User: Here are a target, a Bacteroidales dinitrogenase iron-molybdenum cofactor biosynthesis domain-containing protein, and a nanobody designed against it.

Target: MDNKKEYNAFRVAAASTDGGYTVDTHFGRASEFYIYQFFEGEWVYVEKRTVPPVCQNGSHSRESMEKTVECFSDCQYVTASRIGAGANALLAEKGIVAMALPGELLDALDKIYKYNEIQNLFK

Starting binder: QLQLVESGGGLVQAGGSMRLSCAASGSSVHYRMGWHRQAPGKQRELVAAILFRRTTYDDSVKGRFTISRDNTKNTVYLQMNSLKVEDTAVYYCARKDLVDGRPVYYWGQGTQVTVSS

Here is the predicted structure of the unmutated complex.
Amino acid sequence: MDNKKEYNAFRVAAASTDGGYTVDTHFGRASEFYIYQFFEGEWVYVEKRTVPPVCQNGSHSRESMEKTVECFSDCQYVTASRIGAGANALLAEKGIVAMALPGELLDALDKIYKYNEIQNLFK
Amino acid sequence: QLQLVESGGGLVQAGGSMRLSCAASGSSVHYRMGWHRQAPGKQRELVAAILFRRTTYDDSVKGRFTISRDNTKNTVYLQMNSLKVEDTAVYYCARKDLVDGRPVYYWGQGTQVTVSS
Repeated sequence: MDNKKEYNAFRVAAASTDGGYTVDTHFGRASEFYIYQFFEGEWVYVEKRTVPPVCQNGSHSRESMEKTVECFSDCQYVTASRIGAGANALLAEKGIVAMALPGELLDALDKIYKYNEIQNLFK
Repeated sequence: QLQLVESGGGLVQAGGSMRLSCAASGSSVHYRMGWHRQAPGKQRELVAAILFRRTTYDDSVKGRFTISRDNTKNTVYLQMNSLKVEDTAVYYCARKDLVDGRPVYYWGQGTQVTVSS
């Protein structure tokens, strides 16, 4: 059956400090990301992923940012409440779209889904 | 190993109410949980699902059935009101997981609901 259907599956990593209920933290300070995969109209939970924070005391190195960005190599999207320009650029180099979407996690996922649908129209 | 144990089924007259429970052996707070049903000779079909606070319902049960969850007890409920004979089925609790990049369901053993006219 797999060869009869075009799959529009993709993964989102969402930064959260409250157990995955809200997107509530800056990408550079986040240590916990909740990974969801979109599959056939539904979000399916993958895992909680713990990453080293990029920023400490308001600063970061390119090395620490590259290490953290590699943790999302299986994701097409990353969302946090805020994302700095440097992090955005490194994510984009890996083909990862970064979106600042504070609020309820499922609302952020739905916004990313809508964005993804629009992008697919202009492929 | 995840185990899902349904309870609360039985015999009820049409127009009556019943509440089903599904106890999960581990935390399921992040997962889509659902109730499916299978009438004799029919395919198993989705009845209701819940992920965090978001719920979905099959059109045939909207307004009559309510899915809810208690994350502290790892339990999902199905409140069934205004029951009809066509609601007669085995009701299965399900958790939707991702295995090898594909969604799969883990199922309970089911509980019989019989609605008599």

How does the binder sit?

Advisor: All three binding loops touch the target. In CDR1, binder H30 rests against target Y34 and Y45 and makes a backbone hydrogen bond to Y36. Binder Y31 also meets target Y45, and binder R32 forms a salt bridge with target E42.

In CDR2, binder L51, F52 and R54 gather around L106 on a target helix. F52 also reaches target Y21, while R54 pairs with target D107 and D110. In CDR3, binder K96 pairs with target E42, and binder L98, G101 and P103 cover the target strands bearing Q37, F39 and V44.

Numbering is sequential along each chain, without an antibody scheme. All structures and effects on binding here are computed predictions, not measurements.

User: What does F52Y+K96L do to binding?

Advisor: Predicted binding becomes stronger, and this becomes the working design. Binder Y52 keeps target Y21 and L106, adds contact with G20 and Y36, and hydrogen-bonds to Y36 and the G19 backbone. Binder L96 trades the salt bridge for packing against target E42 and V44. Nearby, binder V29 gains target Y21, and binder H30 bonds to the target G19 backbone. The added hydroxyl and the nonpolar packing may each help, but they arrive together.

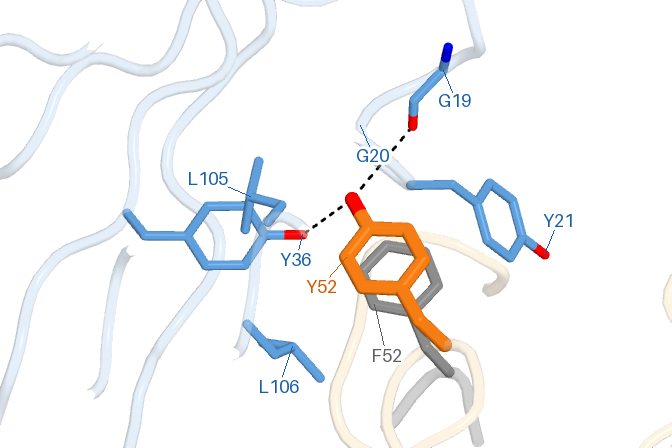
F52Y, with the old side chain gray, the new one orange, and target residues including G19, Y21, Y36 and L106 blue. The close-ups each come from a single predicted structure, whose polar contacts are dashed; the discussion ignores those that don't recur across predictions.

User: Is the effect of H30F+Y31M+L51I on affinity positive, negative or null?

Advisor: Strongly negative in the prediction, so the working design stays. Binder H30 and Y31 normally share target Y45, and binder L51 touches target L106. The variant cannot be placed reliably, so its contacts offer no explanation.

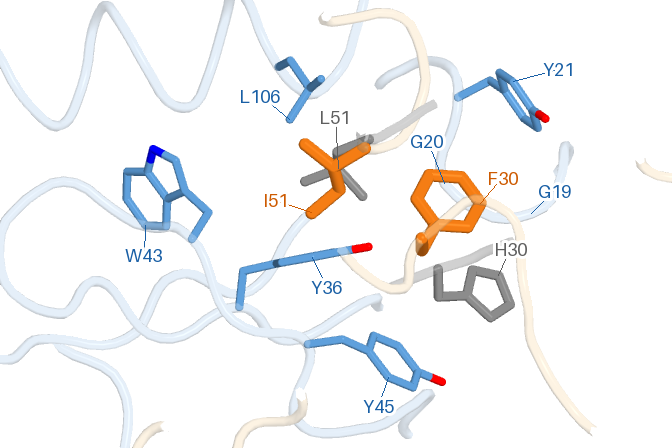
H30F and L51I overlaid on the earlier pose, near target G19, Y36, Y45 and L106.

User: Does R32N+L51F+G101E give stronger binding than the working design?

Advisor: Yes, stronger binding is predicted, and all three changes carry forward. Where binder L51 reaches only target L106, F51 also meets Y36 and W43, an aromatic patch that plausibly suits a ring. Binder E101 bonds to target Q37, as the glycine does, and adds a salt bridge with target R11. Binder N32 gives up the bridge to target E42, and binder H30 loses its backbone bond to target Y36. The gains appear to outweigh the losses, though no change is isolated.

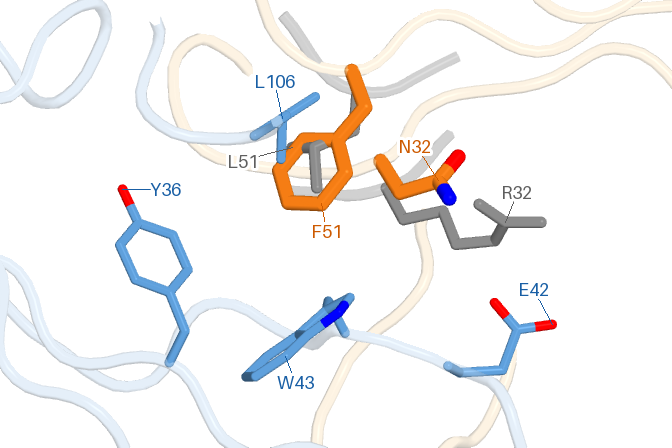
L51F and R32N with target Y36, E42, W43 and L106.

User: What consequence does Y52F+R102G have?

Advisor: Modelled binding becomes much weaker, and neither change is kept. Without its hydroxyl, binder F52 cannot hydrogen-bond to target Y36, though it still lies against Y36, L105 and L106. The binder shifts, parting its L98 from target V44 and breaking its E101 bridge to target R11. Binder position 102 has no steady contact before or after, but glycine might loosen CDR3, so either change could be responsible.

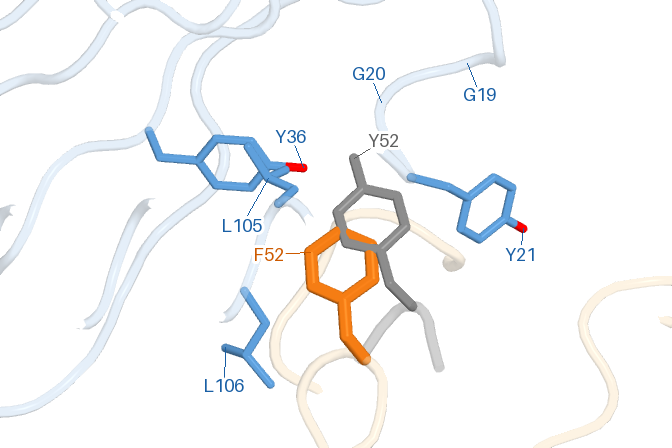
Y52F among target G20, Y21, Y36, L105 and L106.

User: Which way does H30L+F51L move affinity, if at all?

Advisor: Sharply down, by prediction, so the pair is dropped. It removes the binder histidine that bonds to the target G19 backbone and the ring that spans target Y36, W43 and L106. No dependable arrangement emerges to show what the leucines do instead.

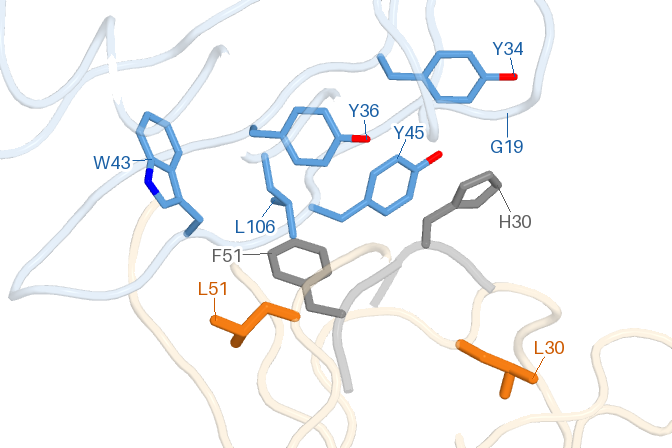
H30L and F51L overlaid on the earlier pose, near target G19, Y36, W43 and Y45.

User: Does V29G+H30N+F51L strengthen binding?

Advisor: No, expected binding weakens greatly, and the working design stands. There, binder V29 touches target Y21, binder H30 lies on target Y34 and Y45, and binder F51 covers the aromatic patch. Shrinking all three may remove too much packing, but the variant's placement is too uncertain to tell.

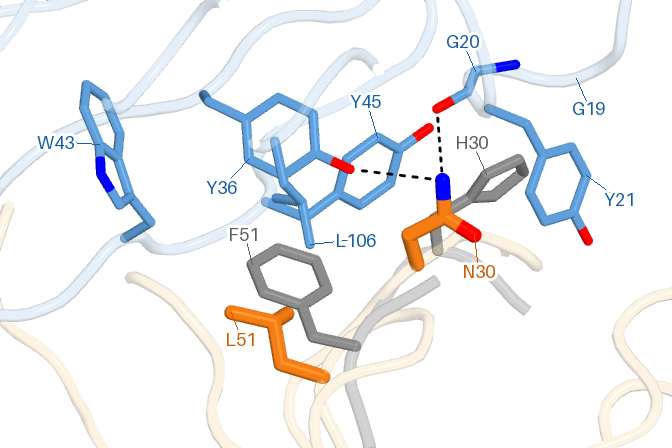
H30N and F51L with target Y21, Y36, W43, Y45 and L106.

User: What happens to binding with H30N+L98V+E101N?

Advisor: Predicted binding is about unchanged, and the changes are not adopted. Binder N30 keeps the bond to target G19 and contact with Y45, but loses Y34. Binder V98 holds target V44 and exchanges Q37 for F39. Binder N101 hydrogen-bonds to target R11, replacing the salt bridge and the bond to Q37. Similar chemistry seems to suffice, which suggests H30N alone does not explain the previous trial.

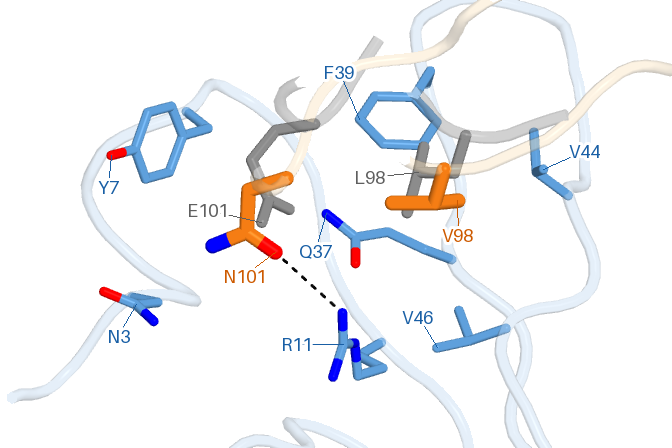
L98V and E101N with target R11, Q37, F39 and V44.

User: Is Y31T+R54Q positive, negative or null for affinity?

Advisor: The computed effect is strongly negative, so both are discarded. Threonine lacks the ring that binder Y31 sets against target Y45, and glutamine lacks the charge that binder R54 offers target D110. Either loss could matter, and there is no trustworthy pose to distinguish them.

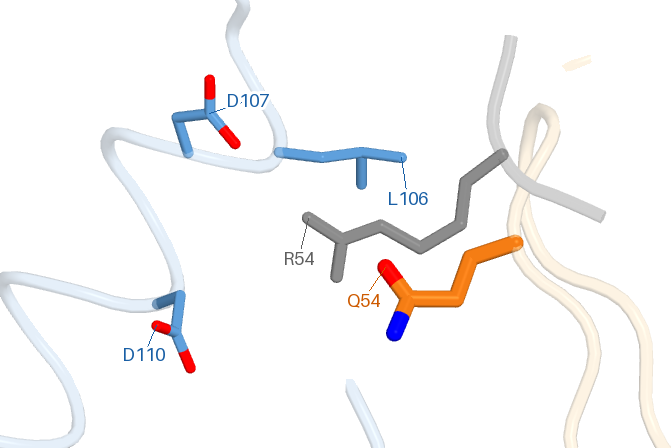
R54Q beside target L106, D107 and D110.

User: Does F51L+E101R+R102Y bind more strongly than the working design?

Advisor: No, predicted binding is far weaker, and nothing carries forward. Binder L51 retains target L106 but no longer reaches Y36 or W43. Binder R101 has a backbone bond to target Q37, but replaces the bridge to target R11 with a like charge. Binder Y102 gains target F39, apparently too little to compensate. The lost aromatic packing and the charge reversal are both plausible causes.

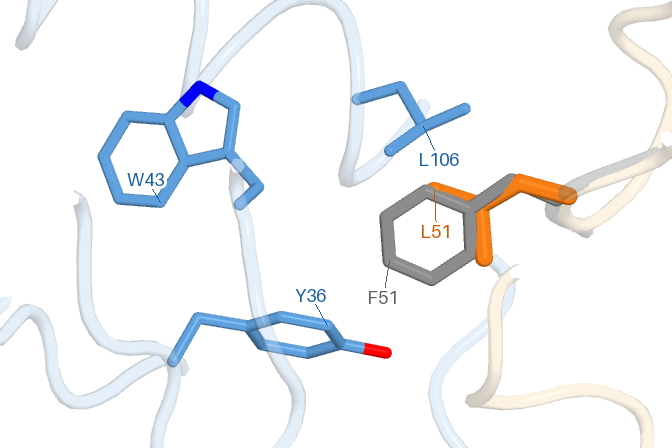
F51L beside target Y36, W43 and L106.

User: How does R53N+L96R affect binding?

Advisor: It becomes weaker in the prediction, so the working design is retained. Binder R53 pairs with target E104, whereas N53 only grazes target Y21 and L106. Binder R96 gains a salt bridge with target E42 but loses leucine's packing on E42 and V44. Together with the first trial, this hints that packing serves better than charge there, although both trials include another change.

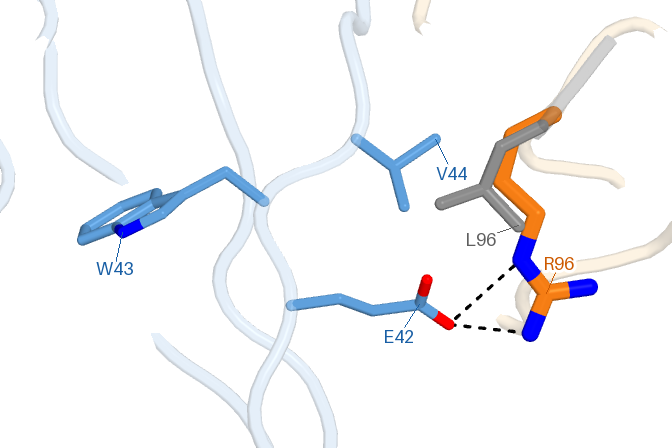
L96R beside target E42, W43 and V44.

User: Does H30I+L96M+D97F have a positive, negative or null effect?

Advisor: A large negative one on modelled affinity, so it is set aside. Isoleucine cannot reproduce binder H30's side-chain bond to target G19, and methionine is more flexible than binder L96 against target V44. Binder D97, which only brushes that valine, becomes bulky. With no reliable pose, the cause remains open.

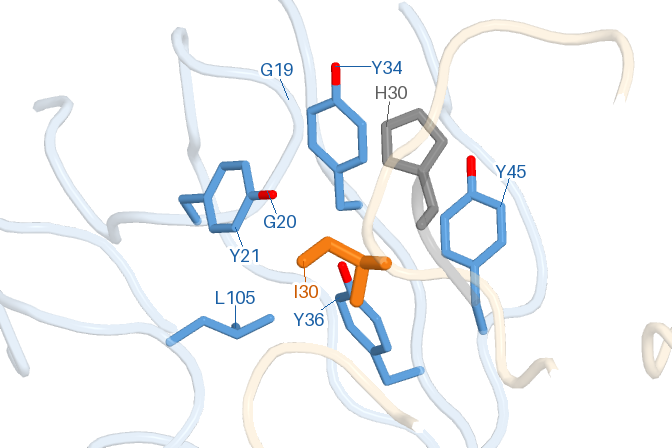
H30I among target G19, Y34, Y36 and Y45.

User: Does R54N+R102V bring about stronger binding?

Advisor: No, binding is predicted to weaken greatly, and both arginines stay. The variant has no convincing placement. In the working design, binder R54 leans on target L106 and pairs with D110, while binder R102 has no steady partner. That makes R54N the likelier cause, though only by inference.

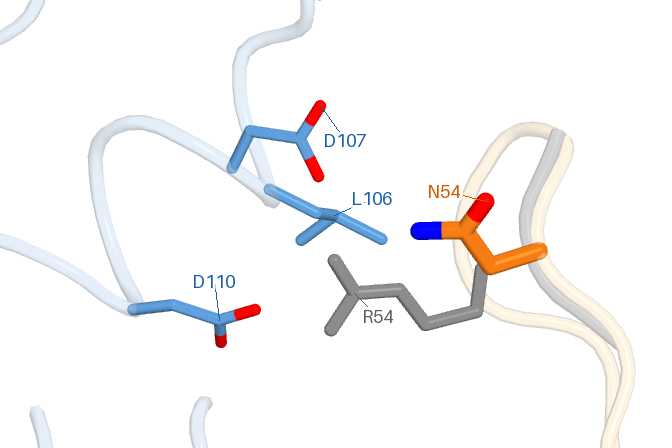
R54N overlaid on the earlier pose, beside target L106, D107 and D110.

User: What is the consequence of R54K+L96I?

Advisor: Computed binding becomes much weaker, so neither is kept. Binder K54 preserves the charge that suits target D110, and binder I96 the nonpolar character that suits target V44, yet no clear pose results. Shape may matter here, whether arginine's broad hydrogen-bonding tip or leucine's branching.

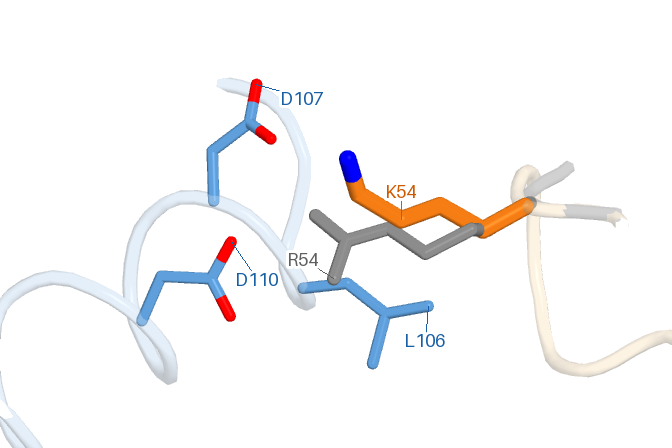
R54K overlaid on the earlier pose, beside target L106, D107 and D110.

User: Is the effect of N32R+Y52L positive, negative or null?

Advisor: Positive for predicted affinity, making this the working design. Binder L52 gives up tyrosine's contacts with target G20 and Y36, keeps L105 and L106, and picks up Y21. The restored binder R32 hardly meets target E42, while binder H30 regains its backbone bond to target Y36. The tyrosine's hydrogen bond is therefore dispensable in this setting. A smaller nonpolar residue may let CDR1 settle better, but the arginine could also contribute.

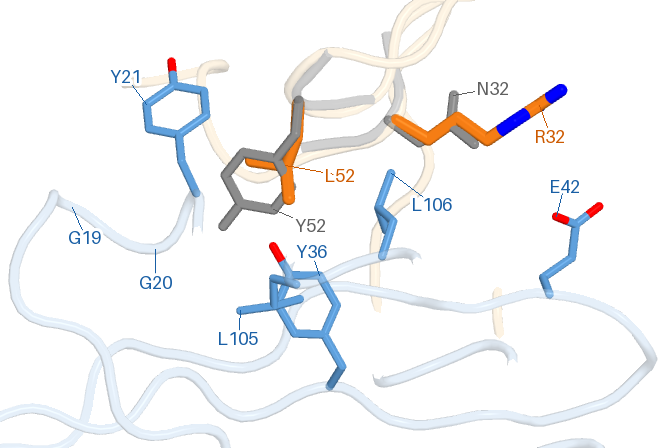
Y52L and N32R with target Y21, Y36, E42, L105 and L106.

User: Does L52P+L96M improve on that binding?

Advisor: No, modelled binding weakens sharply, and both leucines stay. The pose shifts: binder P52 leaves target Y21 and L105 for Y36 and W43, which binder F51 loses. Binder M96 keeps target V44 but not E42, and binder H30 rearranges its contacts. Proline may reshape CDR2 and displace the neighbouring ring, though the methionine's share is unknown.

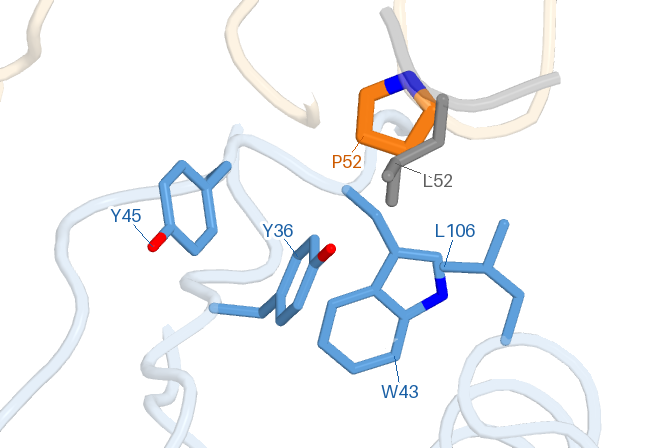
L52P, with the old binder overlaid on the new pose, near target Y36, W43, Y45 and L106.

User: What does R102Y+P103H do to binding?

Advisor: Expected binding becomes far weaker, so the pair is dropped. In the current working design, binder R102 rests on target F39 and pairs with E40, while binder P103 lies against target F39 and E42. Losing the charge or proline's rigidity could hurt, but the variant's contacts cannot be read with confidence.

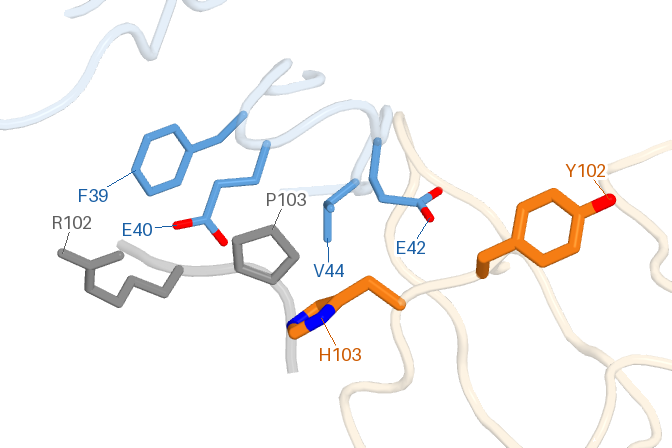
R102Y and P103H overlaid on the earlier pose, near target F39, E40, E42 and V44.

User: Is H30L+F51Q positive, negative or null?

Advisor: Roughly null in the prediction, and the working design stays. Binder L30 loses the bond to target G19 but keeps Y34, Y45 and the backbone bond to Y36. Binder Q51 still touches target L106 and swaps aromatic packing for a hydrogen bond to the W43 backbone. Binder R32 gains a bridge to target E42, as binder R102 loses target F39 and E40. These exchanges may cancel, so neither replaced side chain appears indispensable.

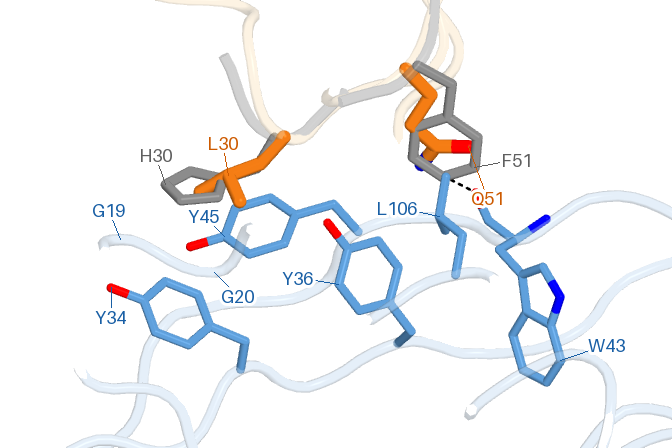
H30L and F51Q with target G19, Y34, Y36, W43, Y45 and L106.

User: Does H30F+F51Y produce stronger binding?

Advisor: No, predicted binding weakens, and neither is adopted. Binder F30 keeps histidine's contacts except the bond to target G19. Binder Y51 keeps the ring's packing and adds hydrogen bonds to the target W43 and Y45 backbones. The contacts do not readily explain the decline, since the previous trial tolerates losing the same bond.

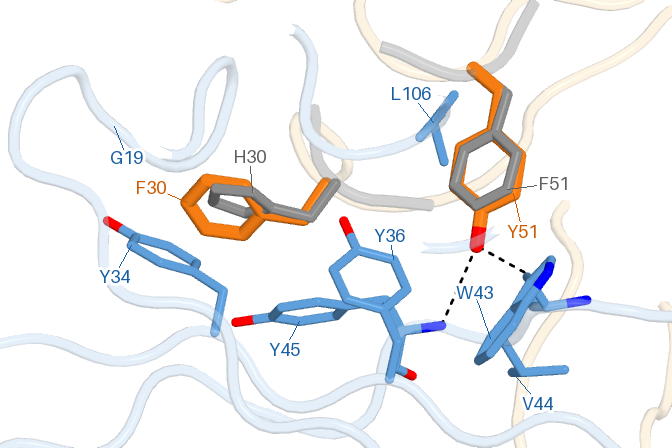
F51Y and H30F with target G19, Y34, Y36, W43 and Y45.

User: What consequence does F51Y+P103L have?

Advisor: Computed binding becomes weaker, so the working design holds. Binder Y51 again adds a bond to the target W43 backbone, and binder L103 touches target F39 and E42 as proline does. Although binder L98 gains target F39, binder L96 loses target V44, and binder E101 loses its bonds to target R11 and Q37. Proline may brace CDR3, but F51Y appears in both of these weaker variants and may carry its own cost.

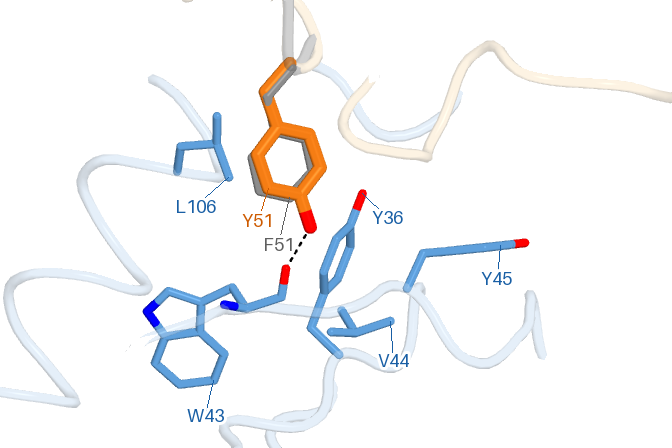
F51Y beside target Y36, W43, V44, Y45 and L106.

User: Which design comes out best overall?

Advisor: The one formed by N32R+Y52L, whose predicted binding is far stronger than the start's. Its net changes are L51F+F52L+K96L+G101E.

Final binder: QLQLVESGGGLVQAGGSMRLSCAASGSSVHYRMGWHRQAPGKQRELVAAIFLRRTTYDDSVKGRFTISRDNTKNTVYLQMNSLKVEDTAVYYCARLDLVDERPVYYWGQGTQVTVSS

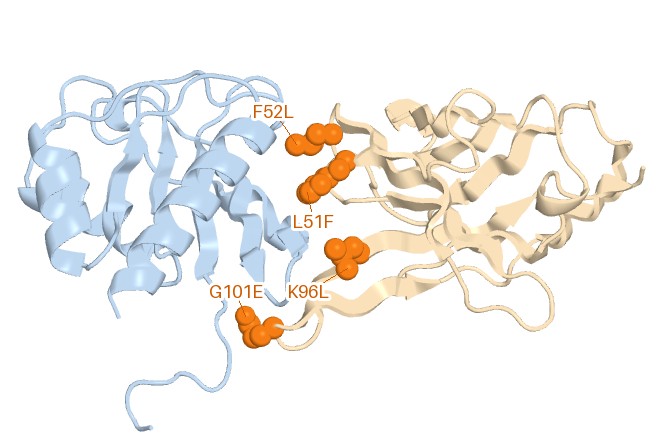
The final complex, with the target pale blue, the binder pale orange and side chains that differ from the start as orange spheres.

User: What does this target want from a binder?

Advisor: The predictions favor nonpolar packing bordered by matched charges. In CDR2, that means phenylalanine at binder 51 against target Y36, W43 and L106, and leucine at binder 52 against target Y21, L105 and L106. Binder R53 and R54 meet the acidic target residues E104, D107 and D110.

In CDR3, they favor binder L96 and L98 over target V44, binder E101 opposite target R11, binder R102 by target E40, and binder P103 against target F39. In CDR1, binder H30 and Y31 cover target Y45. There is some latitude: binder N30, L30, Q51, V98 and N101 each appear in a combination that roughly matches its working design.

The predictions disfavor variants that replace binder R54, even with lysine, return position 51 to leucine or give it tyrosine, put phenylalanine at 30 or proline at 52, reverse the charge at 101, or replace Y31, L96 or P103. Every trial combines changes, so each preference for a single position remains an inference.